# Sequence determinants of predicted binding to a bacterial LamG-like jellyroll domain

The target is a LamG-like jellyroll fold domain-containing protein from Bacteria.

Target sequence: MTGGATWATGNSGNAVDLDGTNGYVALPSSVVSSAATATVTAWVNLDTVSTWSRIFDFGTGGNTYMFLTPKGSTSKIRFAIKLNGSSEQIINGTAALPTGGWHHVAVTLNGSTGTLYVDGQIVGSNSGMTIKPSDLGVTTQNWIGRSQFPDPYLDGRVDDFRIYDRSLSTAEVLGVMNGL

Starting binder, a 71-residue minibinder: LAYPEPLLVLRAIPGPSGLLLLAHAPNQDIFVFADPGGEQRFVPRRDMSPEERRLAAEFERREEERRRRAR

Computed backbone of the complex, before any changes:
Amino acid sequence: MTGGATWATGNSGNAVDLDGTNGYVALPSSVVSSAATATVTAWVNLDTVSTWSRIFDFGTGGNTYMFLTPKGSTSKIRFAIKLNGSSEQIINGTAALPTGGWHHVAVTLNGSTGTLYVDGQIVGSNSGMTIKPSDLGVTTQNWIGRSQFPDPYLDGRVDDFRIYDRSLSTAEVLGVMNGL
Amino acid sequence: LAYPEPLLVLRAIPGPSGLLLLAHAPNQDIFVFADPGGEQRFVPRRDMSPEERRLAAEFERREEERRRRAR
């Protein structure tokens, strides 16, 4: 943990509390480099929601990344993935992630189909995806709470952050949310 | 329902230092330990200190509990 990161009460035990100033968590460089399909899940409790802050951002700078933001430019939760030389591919949800409570988020990537979940419910999908997590190669900046860009840092708590190398079904996402 | 096996889990484990634990399934047992305000350490299982082994064991115990619920 780096900067303004501390420990706090989580959804099921303890969580990382990120202060919105300069706190983040760095993850190993090979988290998704072998994953043609993937799922990322977490419990999140935001104190504030700043546009373009990151729940996670795995990348090697501004041209090669995948991220989940609780609020994109359209004021909705968004997953995005990008390769250098290609257009960004996105999944928008229906709203920004709320503040002041625990919410479960998940994104699944399965071939051409990406699906975004909030609290076990599908809130968005994209059936035209062509970029897989493994296409990003070995990403060198793999963060919880920090962006590849000079965006605001995440202000809230993160608990039970998980990465899978397969696309979990809706039933499996619900199971993970409920403590499997 | 079978328990979905993750590549990586980040959990905060209670203790005096408030450590973060990360575990990779199946080919590399590397844990990440972070102290408040300190740098992160990537520690293979065989290189762990006694406190790191205790925290890793608690993490693994909690994950095994989840596996039992799925069975």

All structures and binding effects described here are computed from structure predictions; none has been measured.

## 1. P26F, A34R and F42N

The first step makes three substitutions in the binder. Pro26, in a loop, has no steady contact with the target. Ala34, on strand 4, packs against the target's Met1, and Phe42, on strand 5, packs against the target's Leu27 and Pro28.

Together they are predicted to strengthen binding by a large margin, and all three enter the parent sequence. Phe26 still makes no steady contact. The Arg34 side chain hydrogen-bonds to the backbone of the target's Tyr24 and packs against Tyr24 and Val25, while Asn42 only grazes Ala26. Binder Tyr3 also gains a contact with Val176. The new polar contact of Arg34 probably helps, but the three effects cannot be separated.

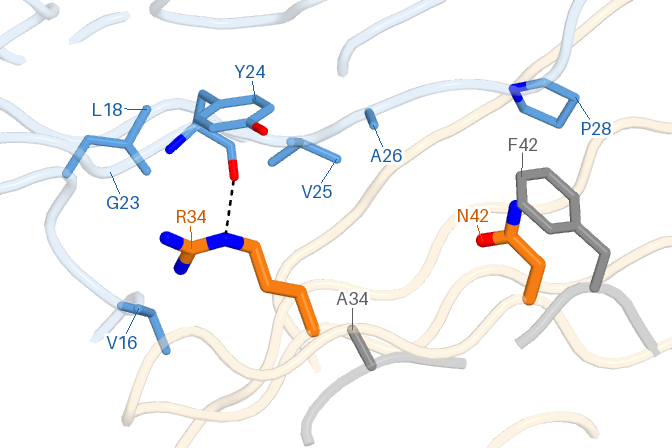
Close-up of A34R and F42N, with old side chains in gray, new ones in orange and target residues, including Tyr24, Val25 and Ala26, in blue. Each close-up shows one of several predicted models, with close polar atoms joined by dashes; the text follows the consensus of the predictions, so the two can differ.

## 2. Q40M

This step changes binder Gln40, on strand 5. Its side chain hydrogen-bonds to the backbone of the target's Ala26.

Computed binding goes down sharply, so the parent sequence is unchanged. Met40 packs against the target's Val25 instead, and the binder shifts on the surface. Binder Arg11 gains a salt bridge with Asp160, but Tyr3 loses Val176, Gln28 loses its hydrogen bond to Ser29 and Val32 loses Pro28. A likely reason is that the nonpolar methionine side chain cannot replace glutamine's hydrogen bond.

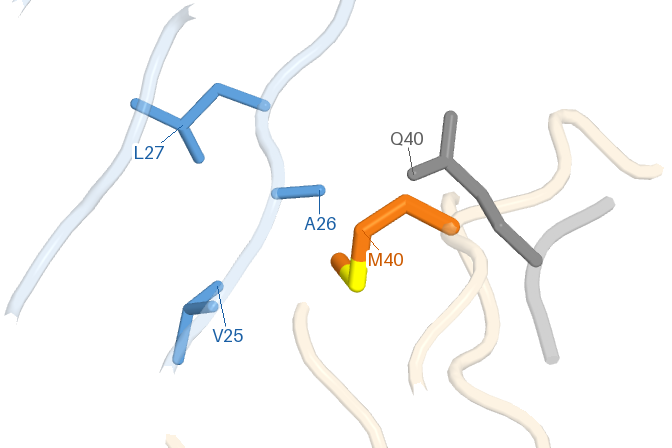
Close-up of Q40M, with the old binder laid onto the new pose and the target's Val25, Ala26 and Leu27 drawn.

## 3. L7F and A70P

Binder Leu7, on strand 1, shares a backbone-backbone hydrogen bond with the target's Ile163 and packs against Ile163, Tyr164 and Asp165. Ala70, in the helix, packs against the target's Leu180. Both are substituted here.

The pair is predicted to be tolerated, with binding about level with the parent sequence, which is kept. Phe7 retains the backbone pairing and its contacts with Ile163 and Asp165; Pro70 has no steady contact. Elsewhere, Leu10 reaches Val16, Arg11 pairs with Asp160 and Pro14 meets Trp7, while Tyr3 loses Val176, Leu19 loses Asn14 and Arg34 loses its bond to Tyr24. Leucine and phenylalanine are both large and greasy, which may be why the exchange costs little.

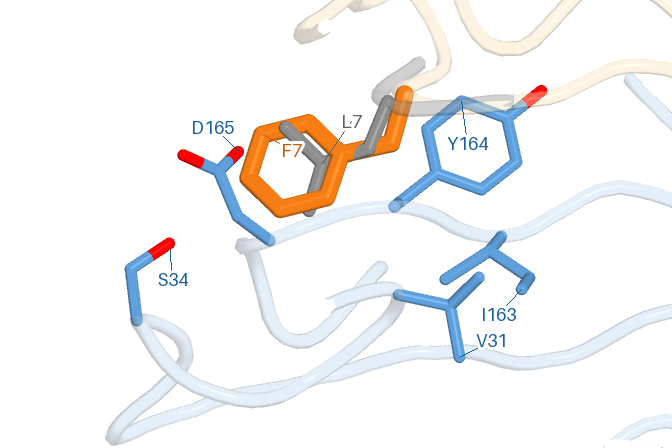
Close-up of L7F, with the target's Val31, Ser34, Ile163, Tyr164 and Asp165 drawn.

## 4. Y3F, V9S and E65R

Three binder positions change. Tyr3, in the N-terminal loop, packs against the target's Val176 and Leu180. Val9, on strand 1, lies lightly against Asp160, Phe161 and Arg162. Glu65, in the helix, has no steady target contact.

The combination is predicted to be highly damaging, and the parent sequence stands. The model does not settle on a trustworthy arrangement, so no new contacts can be read for Phe3, Ser9 or Arg65. Nothing in this step shows which substitution is responsible.

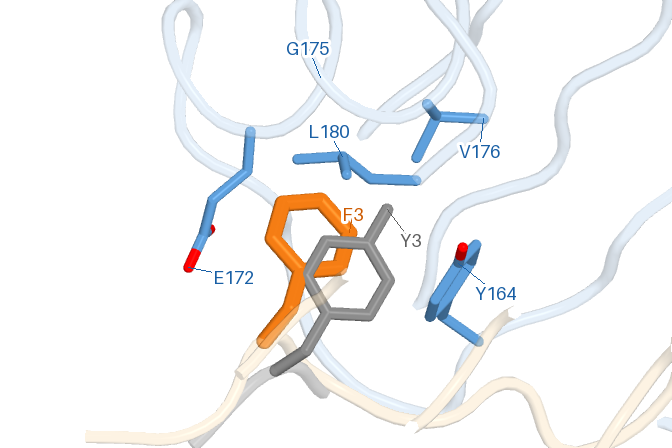
Close-up of Y3F, with the target's Tyr164, Glu172, Gly175, Val176 and Leu180 drawn.

## 5. L8Y, R11K and R69Y

Binder Leu8, on strand 1, packs against the target's Leu27 and Ile163 and shares a backbone-backbone hydrogen bond with Ile163. Arg11, in a loop, makes light contact with Trp7, Asp159 and Asp160. The side chain of Arg69, in the helix, hydrogen-bonds to the backbone of Gly179. All three are substituted.

The variant underperforms the parent sequence in silico by a wide margin and is not carried forward. Tyr8 keeps the backbone pairing and the contacts of Leu8, adding Phe161. Lys11 forms salt bridges with Asp159 and Asp160, and Tyr69 only brushes Leu180. Tyr3 gains a hydrogen bond to Arg162 and Gln40 a contact with Met1, whereas Tyr3 loses Val176 and Pro4 loses Arg166. Losing the Arg69 hydrogen bond may contribute, but the contacts do not explain so large a drop.

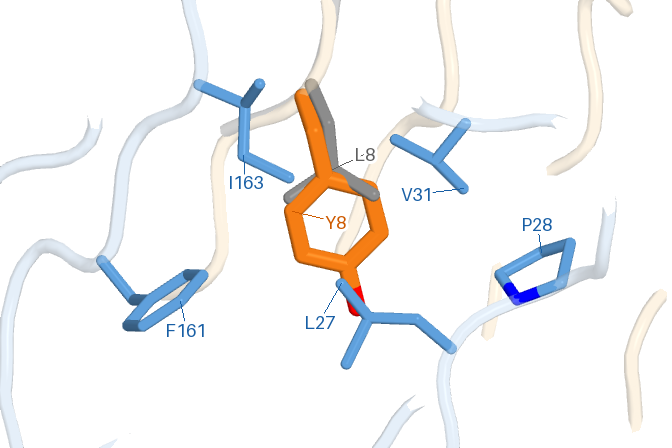
Close-up of L8Y, with the target's Leu27, Pro28, Val31, Phe161 and Ile163 drawn.

## 6. P6D and R66E

Binder Pro6, in the N-terminal loop, packs against the target's Tyr164. Arg66, in the helix, forms a salt bridge with Asp160 and packs against Arg162, Gly179 and Leu180, despite sitting close to the like charge of Arg162. This step replaces both.

The double variant is far inferior by the score, and the parent sequence remains in place. No dependable pose emerges, so the new contacts of Asp6 and Glu66 are unknown. Glu66 would set a negative charge where Arg66 met the negative Asp160, a plausible source of repulsion; the share due to Asp6 is unresolved.

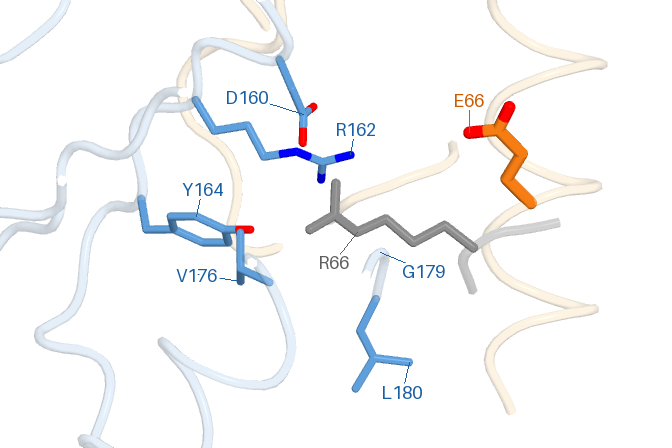
Close-up of R66E, with the target's Asp160, Arg162, Tyr164, Val176, Gly179 and Leu180 drawn.

## 7. L7F, L19N and R66H

L7F returns with two other substitutions. In the parent, binder Leu7 pairs with the target's Ile163 and packs against Ile163, Tyr164 and Asp165; Leu19, on strand 3, packs against Asn14 and Ala15; Arg66 holds its salt bridge with Asp160 and its contacts with Arg162, Gly179 and Leu180.

This set is predicted to weaken binding greatly, and the parent sequence is retained. Phe7 keeps the backbone pairing and the contacts with Ile163 and Asp165. Asn19 merely grazes Asn14, and His66 touches Gly179 only lightly. Tyr3 also loses Val176, and Pro4 loses Arg166. The missing Arg66 salt bridge is a likely contributor, though L19N also removes greasy contact and the effects remain entangled.

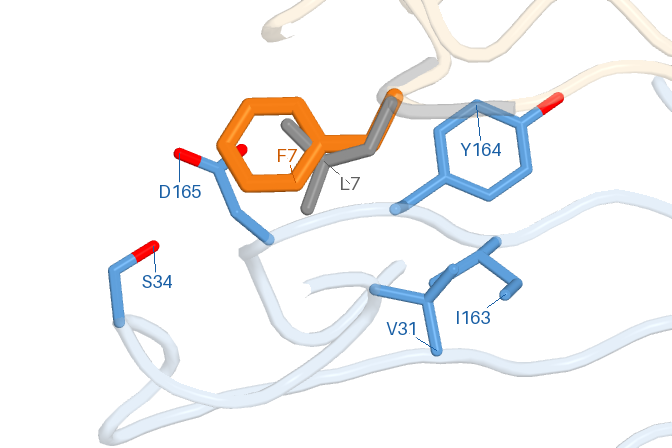
Close-up of L7F in the variant that also carries L19N and R66H, with the target's Val31, Ser34, Ile163, Tyr164 and Asp165 drawn.

## 8. L7H

Here binder position 7 changes alone. Leu7 pairs through its backbone with the target's Ile163 and packs against Ile163, Tyr164 and Asp165.

Computed binding stays about the same, and the parent sequence keeps Leu7. His7 preserves the backbone pairing, packs against Val31, Ile163 and Tyr164, and adds a side-chain hydrogen bond to the backbone of Val31. Leu1 gains Ala171, while Tyr3 loses Val176 and Pro4 loses Arg166. The new polar contact may offset the loss of a greasier side chain.

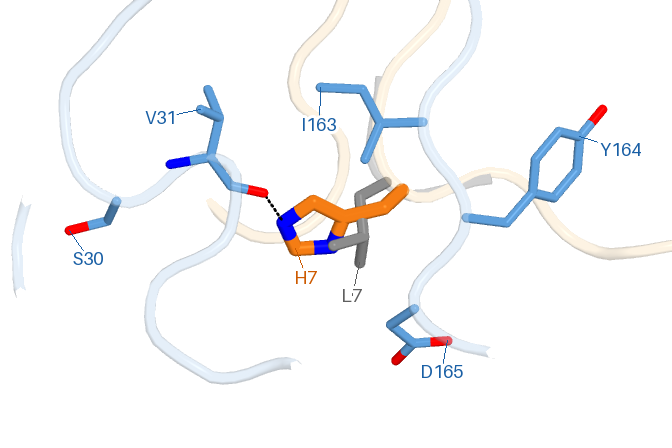
Close-up of L7H, with the target's Ser30, Val31, Ile163, Tyr164 and Asp165 drawn.

## 9. V9S

This step tests V9S by itself. Binder Val9, on strand 1, makes only light contact with the target's Asp160, Phe161 and Arg162.

The single substitution is predicted to be severely damaging, and Val9 stays in the parent sequence. Again no reliable pose forms, leaving the contacts of Ser9 undefined. Serine is smaller and more polar than valine, which may suit this position poorly, although the light contacts of Val9 do not account for the size of the loss. V9S alone is thus enough to produce a large predicted drop, which leaves the roles of Y3F and E65R in step 4 open.

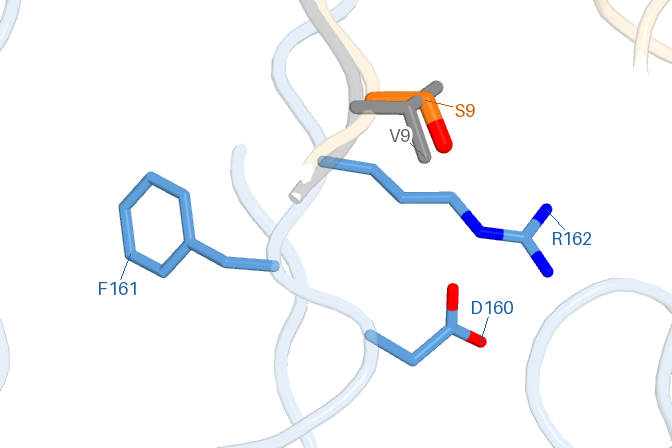
Close-up of V9S, with the target's Asp160, Phe161 and Arg162 drawn.

## 10. V9S and A12P

V9S is now joined by a change at binder Ala12, in the loop after strand 1. Val9 lies lightly against the target's Asp160, Phe161 and Arg162; Ala12 packs against Ala15 and makes a backbone hydrogen bond to Asp159.

The pair falls far below the parent sequence in computed binding, so neither change is kept. Ser9 brushes Phe161 and Arg162, and Pro12 only grazes Asp159. Tyr3 loses Val176, Pro4 loses Arg166, and Leu10 loses a backbone-backbone hydrogen bond with Asp160. The smaller, more polar Ser9 is a sufficient candidate cause, since V9S alone is already predicted to be severely damaging; any cost of Pro12 cannot be isolated.

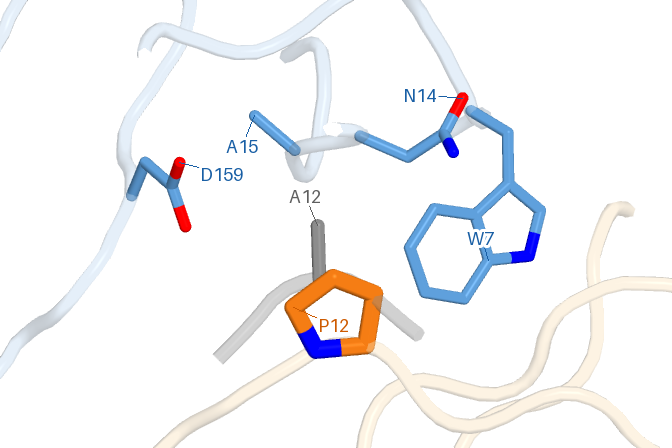
Close-up of A12P, with the target's Trp7, Asn14, Ala15 and Asp159 drawn.

## 11. I13V and M48L

Neither binder residue in this step has a steady contact with the target: Ile13 is on strand 2 and Met48 in a loop.

The double variant outperforms the parent sequence in silico by a clear margin, and Val13 and Leu48 are carried forward. Both new residues remain out of contact, and elsewhere Tyr3 loses Val176 and Pro4 loses Arg166. The contacts do not explain the gain, nor can it be assigned to either substitution.

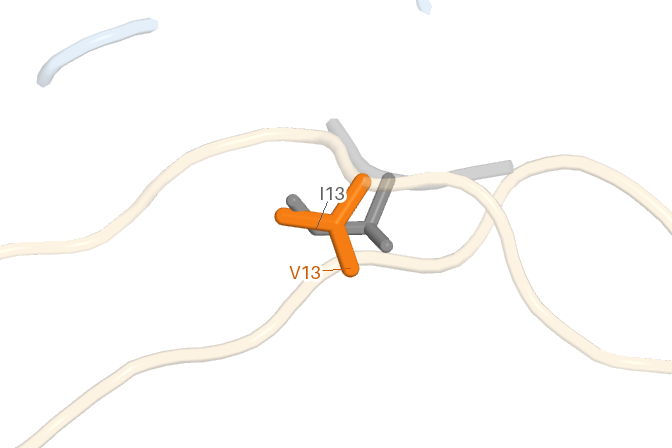
Close-up of I13V, with no target residue close enough to be drawn.

## 12. V9D and N42M

Binder Val9 packs against the target's Arg162 in the current parent, and Asn42, on strand 5, lightly touches Ala26. Both are replaced.

Binding is predicted to weaken drastically, and the parent sequence is unaltered. The model gives no pose firm enough to show where Asp9 or Met42 lies. Asp9 replaces a greasy side chain with a charged one, a likely disadvantage even with Arg162 nearby, but N42M may also contribute.

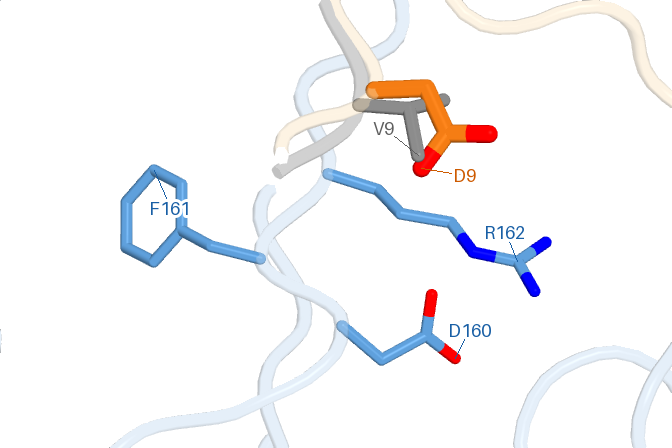
Close-up of V9D, with the target's Asp160, Phe161 and Arg162 drawn.

## 13. R34A, N42F and L48M

This step restores the starting residues at three binder positions. Arg34 packs against the target's Thr2 and hydrogen-bonds through its side chain to the backbone of Tyr24. Asn42 grazes Ala26, and Leu48 has no steady contact.

The variant is far inferior to the parent sequence by the score, so Arg34, Asn42 and Leu48 stay. Ala34 packs against Met1, Phe42 against Ala26, Leu27 and Pro28, and Met48 touches nothing steadily. Gln40 gains Met1, while Ala12 loses its backbone hydrogen bond to Asp159. Losing the polar reach of Arg34 is a plausible cause; the extra greasy contact of Phe42 evidently does not compensate in the prediction.

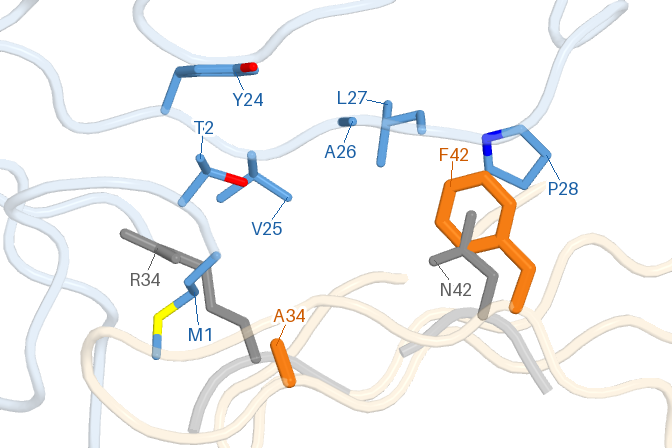
Close-up of R34A and N42F, with the target's Met1, Thr2, Tyr24, Val25, Ala26, Leu27 and Pro28 drawn.

## 14. Q28T and E63Y

The side chain of binder Gln28, in a loop, hydrogen-bonds to the backbone of the target's Ser29. Glu63, in the helix, forms a salt bridge with Arg162. Both are substituted.

The pair is predicted to weaken binding plainly, and the parent sequence is kept. Thr28 only brushes Ser29 and Ser30, and Tyr63 has no steady contact. Asn27 gains a hydrogen bond to the backbone of Ser30, Ile30 meets Pro28 and Gln40 meets Val25, but Ala12 loses its hydrogen bond to Asp159 and Arg66 loses both its salt bridge with Asp160 and its packing on Arg162. An uncharged tyrosine cannot replace the Glu63 salt bridge, a likely part of the cost.

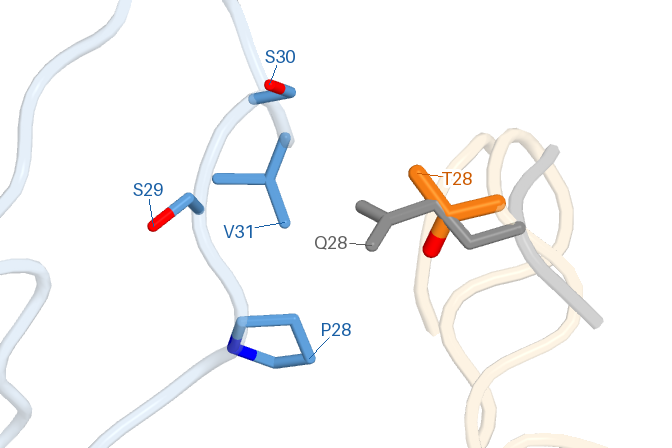
Close-up of Q28T, with the target's Pro28, Ser29, Ser30 and Val31 drawn.

## 15. S49T

Binder Ser49 lies in a loop, without steady contact to the target. It is the only residue changed.

The substitution is predicted to be advantageous, by a clear margin, and Thr49 joins the parent sequence. Thr49 itself touches nothing on the target. Leu10, however, gains packing against Val16, Val25 and Ile144, while Ala12 loses its hydrogen bond to Asp159 and Arg34 its bond to Tyr24. The added greasy contact at Leu10 may contribute, but how residue 49 brings it about is not evident.

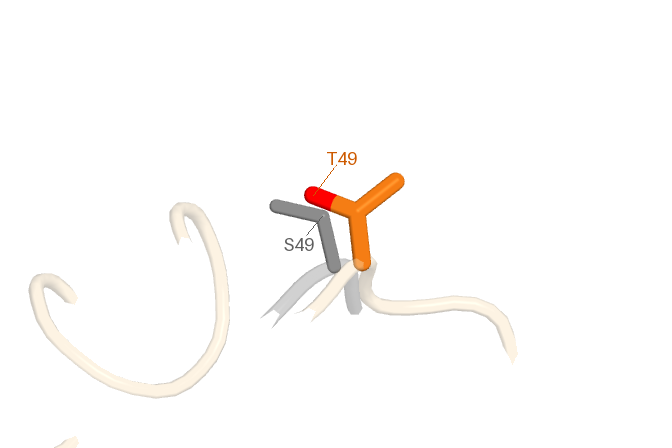
Close-up of S49T, with no target residue close enough to be drawn.

## 16. Y3F and Q40K

Binder Tyr3 now makes only light contact with the target's Arg162 and Leu180. Gln40 packs against Thr2 and Ala26 and hydrogen-bonds through its side chain to the backbone of Ala26. Both are changed.

Computed binding goes down by a large amount, and the parent sequence holds. The pose shifts: Phe3 packs against Glu172, Gly175, Val176 and Leu180, while Lys40 packs against Val16 and Val25 and shares a backbone-backbone hydrogen bond with Tyr24. Pro4 gains Arg166 and Glu172, and Leu21 gains Val16; Leu1 loses Ala171, Leu7 loses Tyr164 and Leu10 loses Val16. Loss of the Gln40 side-chain hydrogen bond is a likely factor, as with Met40, though Y3F is not tested separately.

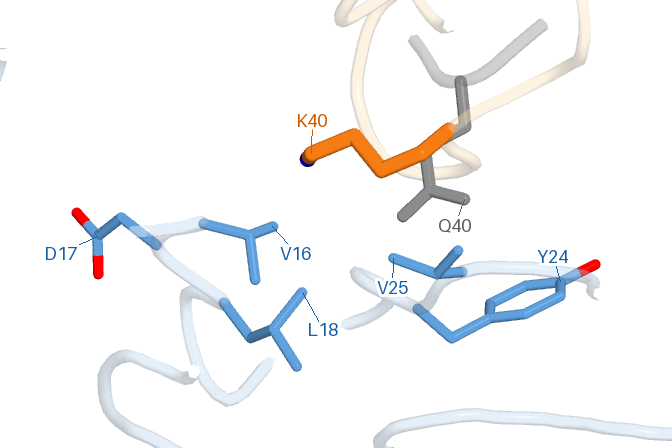
Close-up of Q40K, with the old binder laid onto the new pose and the target's Val16, Asp17, Leu18, Tyr24 and Val25 drawn.

## 17. A12L and R66H

Binder Ala12 packs against the target's Asn14, Ala15 and Val16. Arg66 forms its salt bridge with Asp160, packs against Arg162, Gly179 and Leu180, and hydrogen-bonds through its side chain to the backbone of Val176 and Leu180. This step replaces both.

The double variant is predicted to bind far more weakly than the parent sequence, which is retained. The binder shifts. Leu12 packs against Asp159 and makes a backbone hydrogen bond to it; His66 packs against Arg162, Val176 and Gly179 and keeps a side-chain hydrogen bond to Val176. Leu8 gains Phe161 and Arg34 regains Tyr24, but Leu10 loses Val16, Val25 and Ile144. The lost Arg66 salt bridge probably matters, though the larger Leu12 may also disturb the fit.

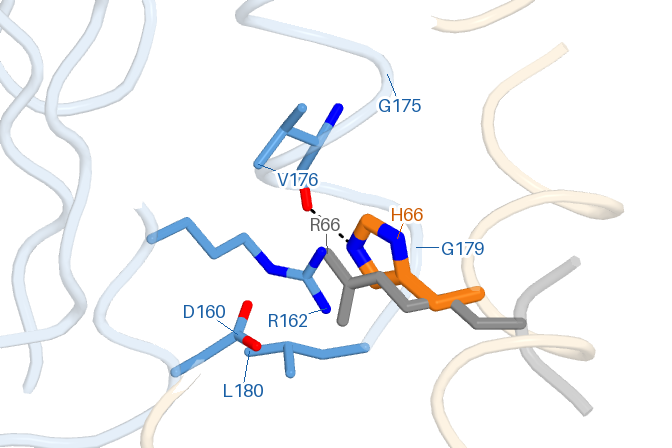
Close-up of R66H, with the target's Asp160, Arg162, Gly175, Val176, Gly179 and Leu180 drawn.

## 18. L8E, R11L and R69E

Binder Leu8 packs against the target's Leu27 and Ile163 and pairs with Ile163 through its backbone. Arg11 forms a salt bridge with Asp160, close to the like charge of Arg162, and the Arg69 side chain hydrogen-bonds to the backbone of Gly179. All three are substituted.

The triple variant is predicted to be strongly damaging, so the parent sequence is unchanged. Glu8 keeps the backbone pairing and packs against Val31 and Ile163; Leu11 grazes Asp159 and Asp160; Glu69 has no steady contact. Ala70 gains Gly179, but Glu63 now lies near the like-charged Asp160, and Leu1 loses Ala171, Val9 loses Arg162 and Leu10 loses Ile144. Replacing Arg11 with an uncharged leucine removes its salt bridge, a likely cost that cannot be separated from the other two changes.

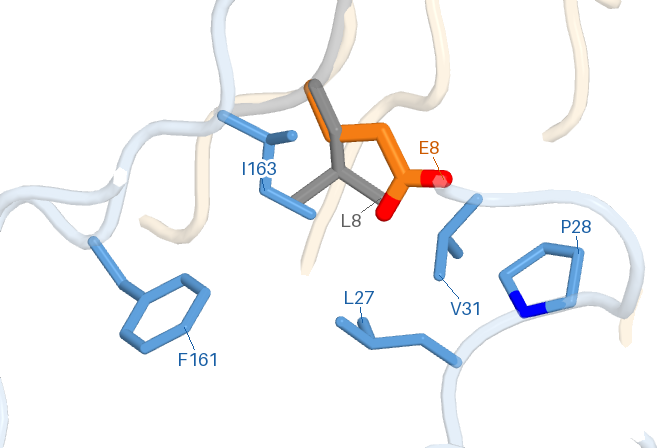
Close-up of L8E, with the target's Leu27, Pro28, Val31, Phe161 and Ile163 drawn.

## The best design and what the target favors

The best design overall is the parent sequence left after step 15. It carries P26F, A34R, F42N, I13V, M48L and S49T, and is predicted to bind far better than the starting binder.

Best binder sequence: LAYPEPLLVLRAVPGPSGLLLLAHAFNQDIFVFRDPGGEQRNVPRRDLTPEERRLAAEFERREEERRRRAR

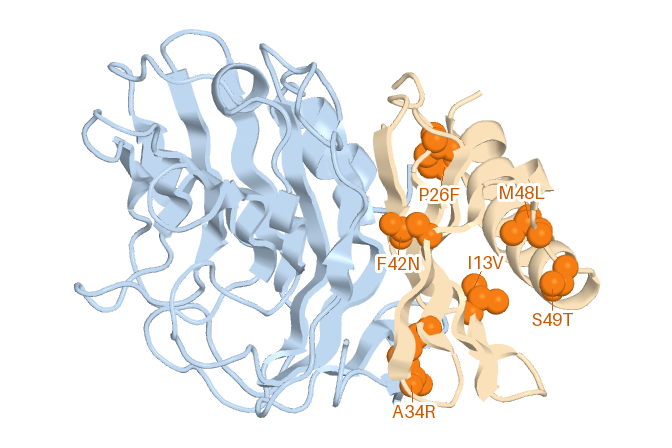
The whole final complex, with the target in pale blue, the binder in pale orange and the side chains that differ from the start shown as orange spheres.

The predictions favor a binder whose first strand pairs with the target around Phe161 and Ile163 while presenting greasy side chains. Leu8 and Leu10 pack against target residues such as Leu27, Val16, Val25 and Ile144. Val9 is the most clearly sensitive position on this strand: serine alone is severely damaging in the model, and aspartate also fails, though alongside N42M. Position 7 is more permissive. Histidine alone is tolerated, as is phenylalanine when paired with A70P.

Gln40 needs a side chain that can hydrogen-bond to the backbone of the target's Ala26. Methionine alone is predicted to be highly damaging, and lysine also fails, though together with Y3F. At position 34, arginine is favored over alanine in both combined comparisons, with its side chain reaching the backbone of target residues such as Tyr24 or, in the best design, Ala5. Asn42 accompanies it each time, so the credit remains shared.

The helix should match the target's charges: Arg66 faces Asp160, and Glu63 faces Arg162. Glutamate and histidine at position 66 occur only in damaging combinations, so the case for arginine is consistent but not isolated. Arg11 also suits Asp160, yet the poor showing of the variant with Lys11 warns that a salt bridge alone does not secure a good prediction. Arg69 is best kept for its hydrogen bond to Gly179, again with the caution that its replacements were never tested alone.

What to avoid, on this evidence, is a small polar residue at position 9, loss of the Gln40 hydrogen bond, and, more tentatively, reversed or missing charge at position 66. Added greasy contact is no guarantee of improvement, as Phe42 shows. Nor should positions away from the target be ignored: S49T alone, and I13V with M48L, are predicted to help without touching it, for reasons the contacts do not reveal.